Side-chain choices in a nanobody against a carbohydrate-binding protein

The target was a carbohydrate-binding domain-containing protein from Bacillota, possibly a single domain of it: MTEYITGIFAQLPAWDDVAALPIDNFHWIALRGSQKPKAFAKFCGVLSKGLFARLWCFESEPKTVYTERDDPVYKDSCLELFLQPVVGRREYVNIEANSKGVFLSQFGKGRMRRDYLKQLTPLAPEVTVFQSGEGKNAAWGVEIFVPDSLISELYRVDYHTAPGVIKGNFYKCADAAATPHYAAAFPVGDAVLGFHNPGAFGKIILR

The starting binder was a nanobody of 113 residues: QVQLVESGGGLVQPGRSLRLSCAASGYNFSSKAMAWYRQAPGKQRELVASIYSHGSTGYADSVKGRFTISRDNGKNTVYLQMNSLKPEDTAVYYCNVKWTNYWGQGTQVTVSS

Folding the sequences together gives this model.
Amino acid sequence: MTEYITGIFAQLPAWDDVAALPIDNFHWIALRGSQKPKAFAKFCGVLSKGLFARLWCFESEPKTVYTERDDPVYKDSCLELFLQPVVGRREYVNIEANSKGVFLSQFGKGRMRRDYLKQLTPLAPEVTVFQSGEGKNAAWGVEIFVPDSLISELYRVDYHTAPGVIKGNFYKCADAAATPHYAAAFPVGDAVLGFHNPGAFGKIILR
Amino acid sequence: QVQLVESGGGLVQPGRSLRLSCAASGYNFSSKAMAWYRQAPGKQRELVASIYSHGSTGYADSVKGRFTISRDNGKNTVYLQMNSLKPEDTAVYYCNVKWTNYWGQGTQVTVSS
């Protein structure tokens, strides 16, 4: 529940070769909402290239109001990647995307005092969207590539993806949808509202 | 006594190519990340490309797919291959030892018909 064992590869494999991690710990149900769409993440490393994520959810009519980079897409139907990839550093990167691939991305130690990535570097993560299925089986998702160069620029270190342990979490939310919901791959707990909880990040083991 | 000397700039037509070189001396070149920055008149200096000690690279979105940074540790030299040049690439290009205040003097690149 607090660990996810995944691969590190010479090149990006077919996603069928990567173990899925369910995003199924729903939080704040009594306060915020009761919808429970099924959602999943896959994550892996590619040696000296970067970190790759594939997130998807079974949600046939996702809310999609926002259209510009760094809009508050968490108010739409949203899939989120939070990464703390550098050992000994408290800062983490959040990348949050709606079903059209519009994303925000920030860097900092907690919810407060976060900088948008575009304020720090002209480098960016790559976010692409996909859809599958029909009707009740309709799914949408995102693939997110976090290059070693982006991590290097944000943390101001010479970083490269290698075997080891990093920390992070994966979320599904829809904060301003008609039926709001909040799910985490690693439990966050209900005591403190919000996904910005690096103390609850799980271990992502790249081997 | 770090020295960085850029060369290879010039005036070229849109769609053409240039190759910039940066000869480095006075430090352990192979252990340091290197970068190219550029500054157009009236604009802030911006990162164009980085190359790290392990060989990985990063590019600004505006040049991705057109520019290639490379290094030769045997010659203490970093390169910027600039293909499909556009007028908006016009700037002084600077070589930099990443995360330090060591800069070259710059080389002018002008893309104009």
């Amino acid at each position: 529940m607090t660990e996810y064992i995944t691969g590190i590869f010479a090149q990006l494999p077919a996603w069928d070769d990567v173990a899925a991690l369910p995003i199924d710990n729903f939080h704040w149900i009594a306060l915020r909402g009761s919808q429970k769409p099924k959602a999943f993440a896959k994550f892996c490393g590619v040696l000296s290239k970067g970190l790759f994520a594939r997130l998807w959810c079974f949600e046939s009519e996702p809310k999609t109001v926002y259209t510009e980079r760094d809009d508050p897409v968490y108010k739409d139907s949203c899939l989120e990647l939070f990464l703390q990839p550098v050992v000994g550093r408290r800062e983490y990167v959040n990348i949050e995307a709606n079903s059209k691939g519009v994303f925000l991305s920030q860097f900092g130690k907690g919810r407060m005092r976060r900088d948008y990535l575009k304020q720090l570097t002209p480098l960016a993560p790559e976010v692409t969207v996909f859809q599958s299925g029909e009707g009740k089986n309709a799914a949408w998702g995102v693939e997110i590539f976090v290059p070693d160069s982006l991590i290097s620029e944000l943390y101001r270190v010479d970083y490269h993806t290698a075997p080891g342990v990093i920390k992070g979490n994966f979320y599904k939310c829809a904060d301003a949808a008609a039926t709001p919901h909040y799910a985490a791959a690693f439990p966050v707990g209900d005591a403190v509202l919000g996904f910005h909880n690096p103390g609850a990040f799980g271990k992502i083991i790249l081997r | 006594q770090v020295q960085l000397v850029e060369s290879g700039g010039g005036l070229v037509q849109p769609g053409r190519s240039l190759r910039l070189s940066c000869a480095a001396s006075g430090y352990n070149f192979s252990s340091k990340a290197m970068a190219w920055y550029r500054q157009a008149p009236g604009k802030q200096r911006e990162l164009v490309a980085s190359i790290y000690s392990h060989g990985s690279t990063g590019y600004a979105d505006s040049v991705k797919g057109r520019f290639t940074i490379s290094r030769d540790n045997g010659k203490n030299t970093v390169y910027l291959q600039m293909n499909s040049l556009k007028p908006e690439d016009t700037a002084v290009y600077y070589c930099n030892v990443k995360w330090t205040n060591y800069w070259g003097q710059g080389t002018q690149v002008t893309v104009s018909s």

The site centered on a target helix bearing Asp148, Ser149, Ser152 and Glu153, and the following loop from Arg156 to His160, with Pro122, Leu123 and Glu126 alongside. The nanobody, numbered sequentially here, met it with CDR2, CDR3 and part of its framework. All structures and binding effects were computed from predictions of the interface, and none was measured. The starting binder was the first baseline.

The first candidate carried p.Ser31Asp in CDR1, where the serine had no consistent contact with the target. Predicted binding stayed where it was, and so did the baseline. The aspartate only grazed target Asp158, probably too lightly for the like charges to matter.

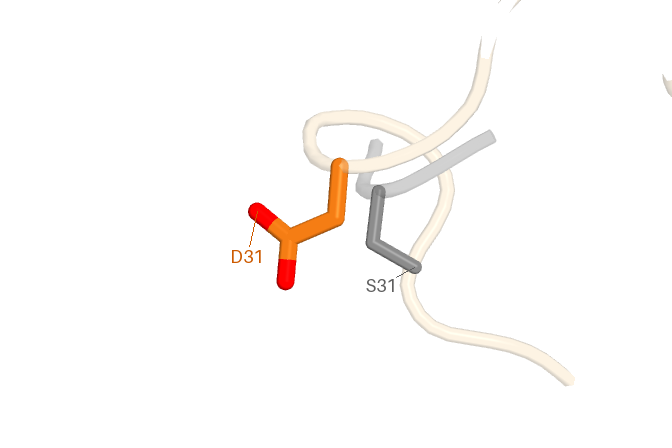
Close-up of p.Ser31Asp, with the old side chain gray and the new one orange; target residues, blue in these views, are too distant to appear here. In every panel, a dashed line is a polar contact in that particular model; only those that persist from model to model count as bonds in the text.

In CDR3, p.Lys98His replaced a lysine that formed a salt bridge with target Glu153. This variant was expected to bind about as well as the baseline and was not kept. Histidine lay against Glu153 and hydrogen-bonded to it, which may have substituted for the salt bridge. The backbone hydrogen bond from binder Thr57 to target Ser149 was lost.

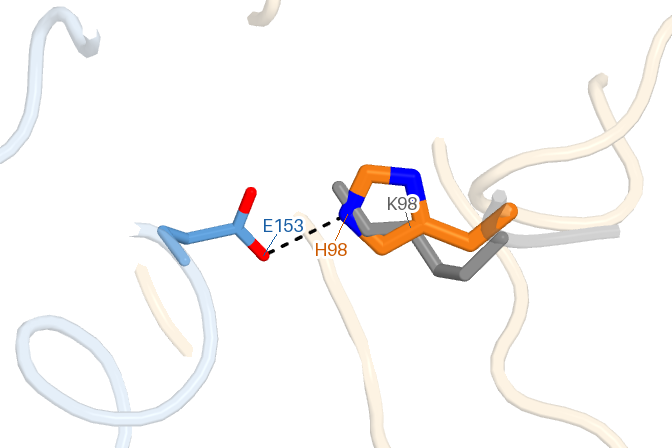
The p.Lys98His mutation with target Glu153.

The mutation p.Tyr52Asn altered a CDR2 tyrosine that rested against target Ser149, Ser152 and Asp158 and hydrogen-bonded to Glu153 and the Ser149 backbone. The computed call was unfavorable. No reliable placement of the binder emerged, but a small polar amide plausibly covered the helix less well than the ring.

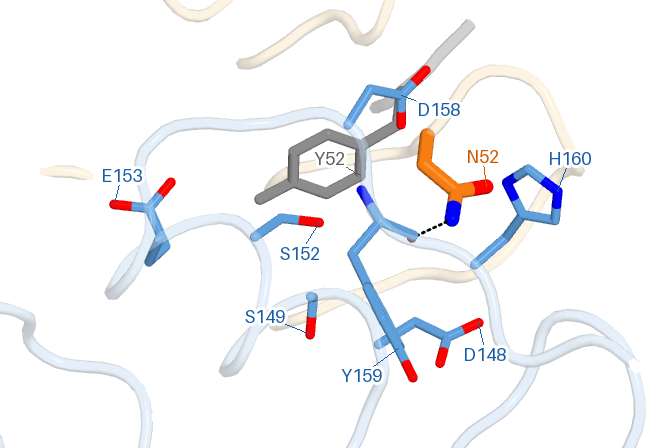
The p.Tyr52Asn mutation with target Ser149, Ser152, Glu153 and Asp158.

Nearby in CDR2, p.Ser50Ile removed a hydroxyl that hydrogen-bonded to target Glu153. Predicted binding was much weaker, and the binder's position became uncertain. A branched hydrocarbon may have crowded the glutamate while offering its charge no partner.

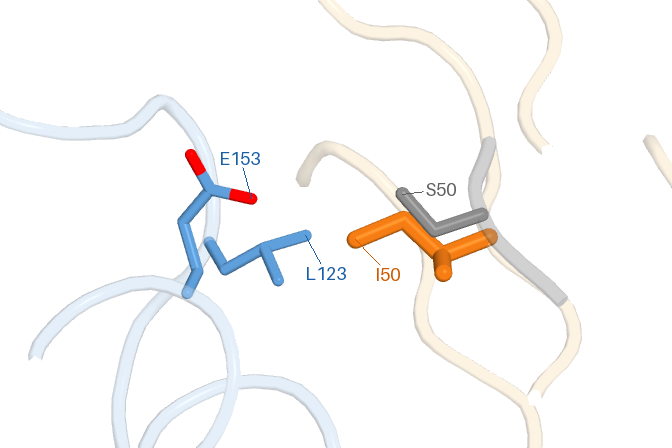
The p.Ser50Ile mutation with target Leu123 and Glu153.

With p.Lys98Pro, the lysine's salt bridge to target Glu153 was again the contact at stake. The modelled result was a large loss, with no dependable arrangement of the complex. Unlike lysine or histidine, proline cannot donate a hydrogen bond, and its ring may also have distorted the base of CDR3.

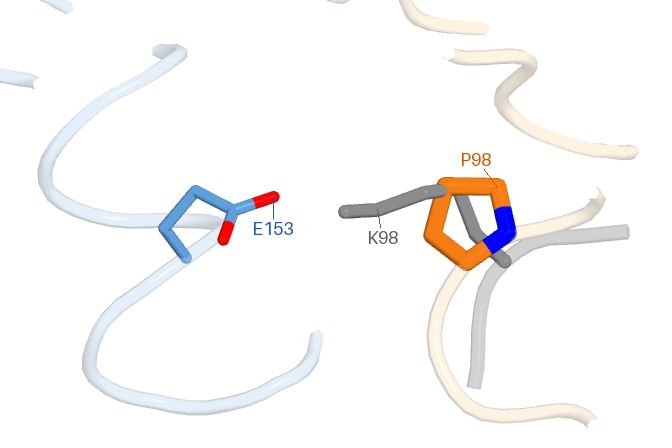
The p.Lys98Pro mutation with target Glu153.

Next came p.Ser53Ala, at a CDR2 serine that hydrogen-bonded to target Asp158 through both backbone and side chain. In the prediction it appeared neutral, and the serine stayed. Alanine preserved the backbone bond, suggesting that the hydroxyl contributed little.

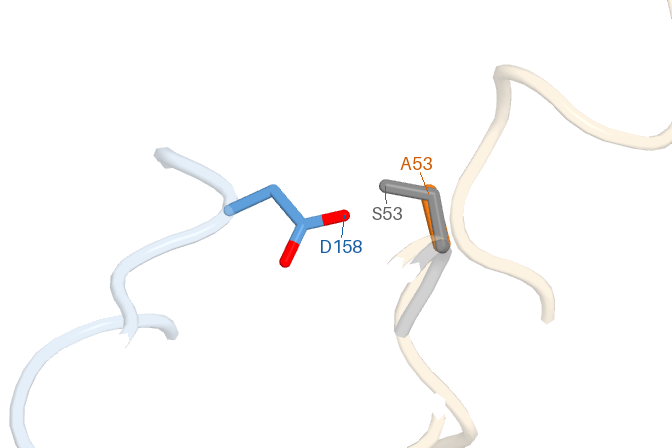
The p.Ser53Ala mutation with target Asp158.

The mutation p.Tyr59Thr changed a CDR2 residue that only brushed target Leu123. Predicted binding got better, and this candidate became the baseline. Threonine touched Leu123 just as lightly, so its contacts did not explain the gain.

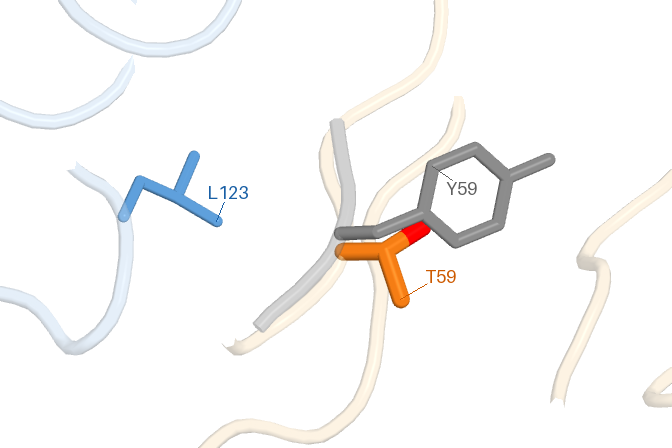
The p.Tyr59Thr mutation with target Leu123.

On that background, p.Tyr52His replaced the ring that lay against target Ser149, Ser152 and Asp158 and hydrogen-bonded to Glu153. The variant was predicted to bind far less avidly than the baseline and could not be placed with confidence. A smaller, more polar ring may have matched neither the reach of tyrosine nor its nonpolar surface.

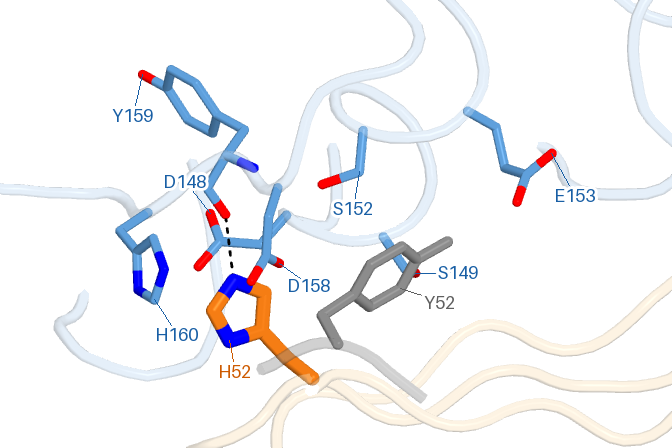
The p.Tyr52His mutation with target Ser149, Ser152, Glu153 and Asp158.

The same tyrosine, with the same contacts, was exchanged in p.Tyr52Trp. The computed call was strongly unfavorable, and the binding geometry was unresolved. Tryptophan has ample nonpolar surface, but its rigid double ring was perhaps too bulky beside the helix.

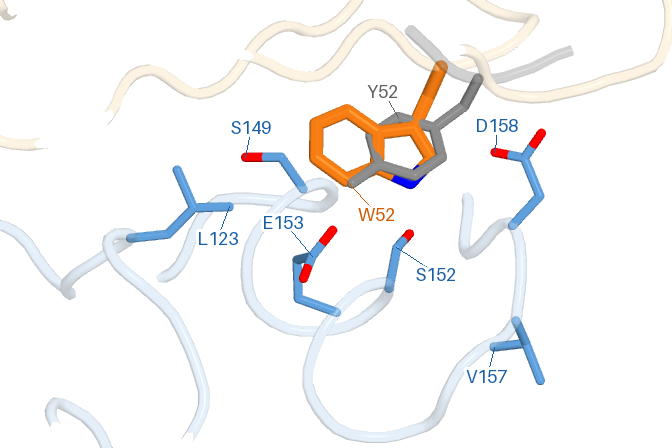
The p.Tyr52Trp mutation with target Ser149, Ser152, Glu153 and Asp158.

In CDR3, p.Asn101Asp put a charge on a residue with no lasting target contact. Predicted binding was about the same, and the mutation was dropped. The aspartate likewise stayed clear of the target. Binder His54 lost the hydrogen bonds it made in this baseline to target Asp158 and the Tyr159 backbone, apparently at little cost.

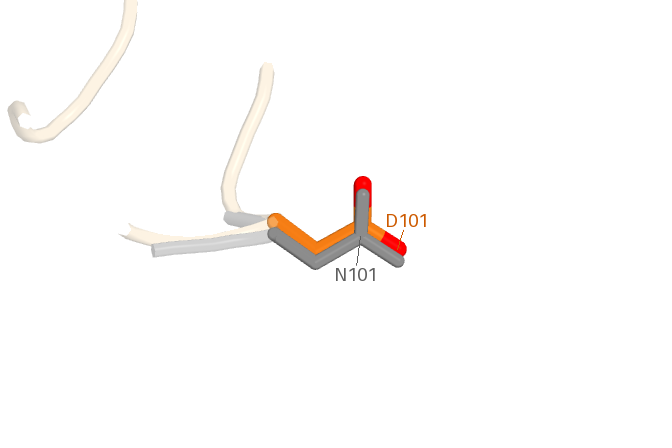
The p.Asn101Asp mutation, with no target residue near enough to draw.

The candidate p.Ser53Gly removed the side chain of the serine whose hydroxyl and backbone both bonded to target Asp158. The modelled result was parity with the baseline, which was retained. As with alanine, the backbone bond survived, so this position seemed to work mainly through its main chain.

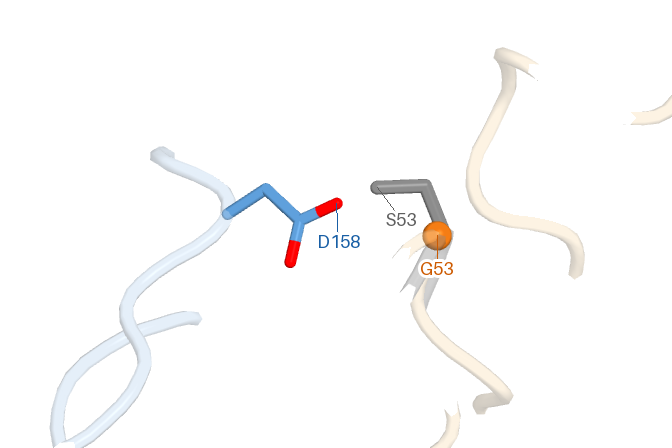
The p.Ser53Gly mutation with target Asp158.

The mutation p.Trp99Asp replaced a CDR3 tryptophan that leaned on target Ser152, Arg156 and Val157. In the prediction it compromised binding severely, leaving no trustworthy model of the complex. Aspartate probably gave up a broad contact surface while bringing negative charge toward target Glu153 and Asp158.

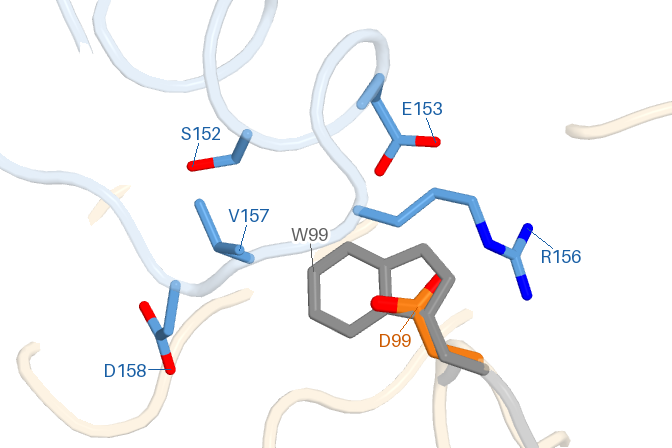
The p.Trp99Asp variant laid onto the baseline's pose, with target Ser152, Glu153, Arg156, Val157 and Asp158.

Then p.Tyr52Asn was tried with Thr59 present, again replacing the ring that met target Ser149, Ser152, Glu153 and Asp158. Predicted binding got much worse. Asparagine merely skimmed target Asp148, Asp158, Tyr159 and His160. Binder Leu47 gained contact with target Leu123, but binder Ser50 lost its hydrogen bond to Glu153, and Ser53 (through its backbone) and His54 lost theirs to Asp158. Poor packing at position 52 may have loosened the surrounding loop.

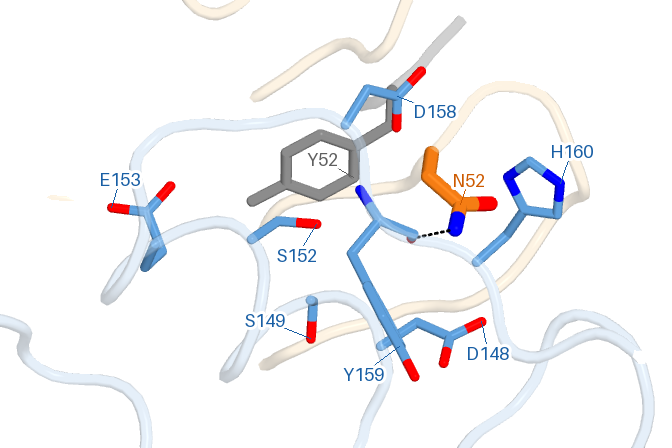
The p.Tyr52Asn mutation with target Asp148, Asp158, Tyr159 and His160.

The mutation p.Thr59Ile revisited the residue in glancing contact with target Leu123. This variant was expected to bind about as well as the baseline, so threonine remained. Isoleucine came into no fuller contact, and binder His54 again lost its bonds to target Asp158 and the Tyr159 backbone. The threonine hydroxyl therefore seemed unimportant.

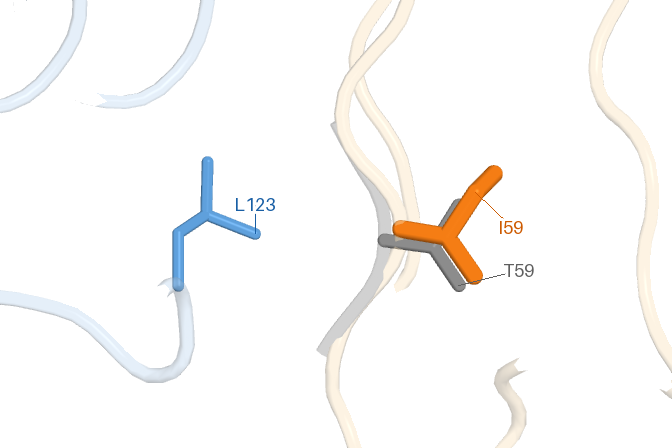
The p.Thr59Ile mutation with target Leu123.

With p.Ser50Leu, the serine that hydrogen-bonded to target Glu153 was exchanged once more. The computed call was strongly unfavorable, and the binder found no well-defined position. Together with isoleucine, this suggested too little room for a large hydrocarbon beside the glutamate.

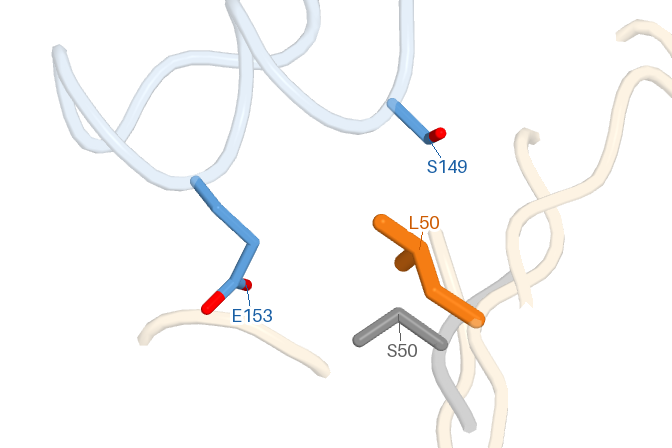
The p.Ser50Leu mutation with target Ser149 and Glu153.

The candidate p.Tyr52Leu replaced the tyrosine that rested on target Ser149, Ser152 and Asp158 and bonded to Glu153. Predicted binding was much stronger, and this became the baseline. Leucine nestled against target Asp148 and Ser152. Binder His54 lost its hydrogen bond to Asp158 but settled against target Ser48 and bonded to its backbone, while binder Leu47 gained contact with Leu123. The bond from binder Ser50 to Glu153 also disappeared, implying that the serine's small size mattered more than that bond. A compact nonpolar side chain plausibly fitted the helix more closely than polar asparagine and histidine or the larger aromatic rings.

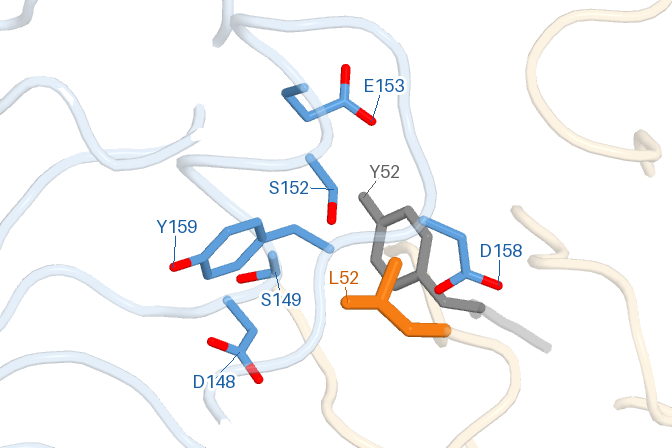
The p.Tyr52Leu mutation with target Asp148, Ser149, Ser152 and Glu153.

The best design overall was p.Tyr52Leu + p.Tyr59Thr, predicted to bind far better than the starting nanobody through a confidently modelled interface: QVQLVESGGGLVQPGRSLRLSCAASGYNFSSKAMAWYRQAPGKQRELVASILSHGSTGTADSVKGRFTISRDNGKNTVYLQMNSLKPEDTAVYYCNVKWTNYWGQGTQVTVSS

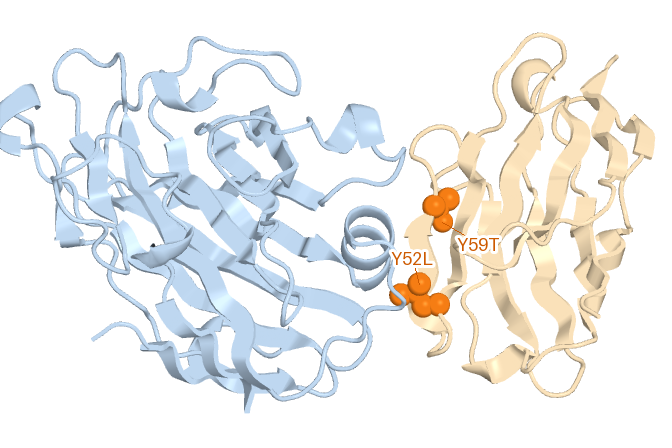
The whole final complex, with the target pale blue, the binder pale orange and the side chains changed by p.Tyr52Leu + p.Tyr59Thr as orange spheres.

For this target, the predictions favored a medium-sized aliphatic residue at binder position 52, against target Asp148 and Ser152, and a small residue at 50. They favored a hydrogen-bond donor at 98, lysine or histidine, facing target Glu153, and the broad ring of Trp99 across target Ser152 and Arg156 to Asp158. Position 53 supplied a backbone bond to Asp158 and accepted serine, alanine or glycine. At 59, threonine was preferred to tyrosine, and isoleucine did about as well. Aspartate at 31 or 101 made little difference.

Other binder residues supported the final model but were never varied. Leu47 and Ala60 covered target Pro122, His54 lay among target Ser48, Asp148 and His160, Thr57 bonded to target Ser149, and Lys64 paired with target Glu126. The choices to avoid, according to the predictions, were bulky hydrocarbons at 50, asparagine, histidine or tryptophan at 52, proline at 98 and aspartate at 99.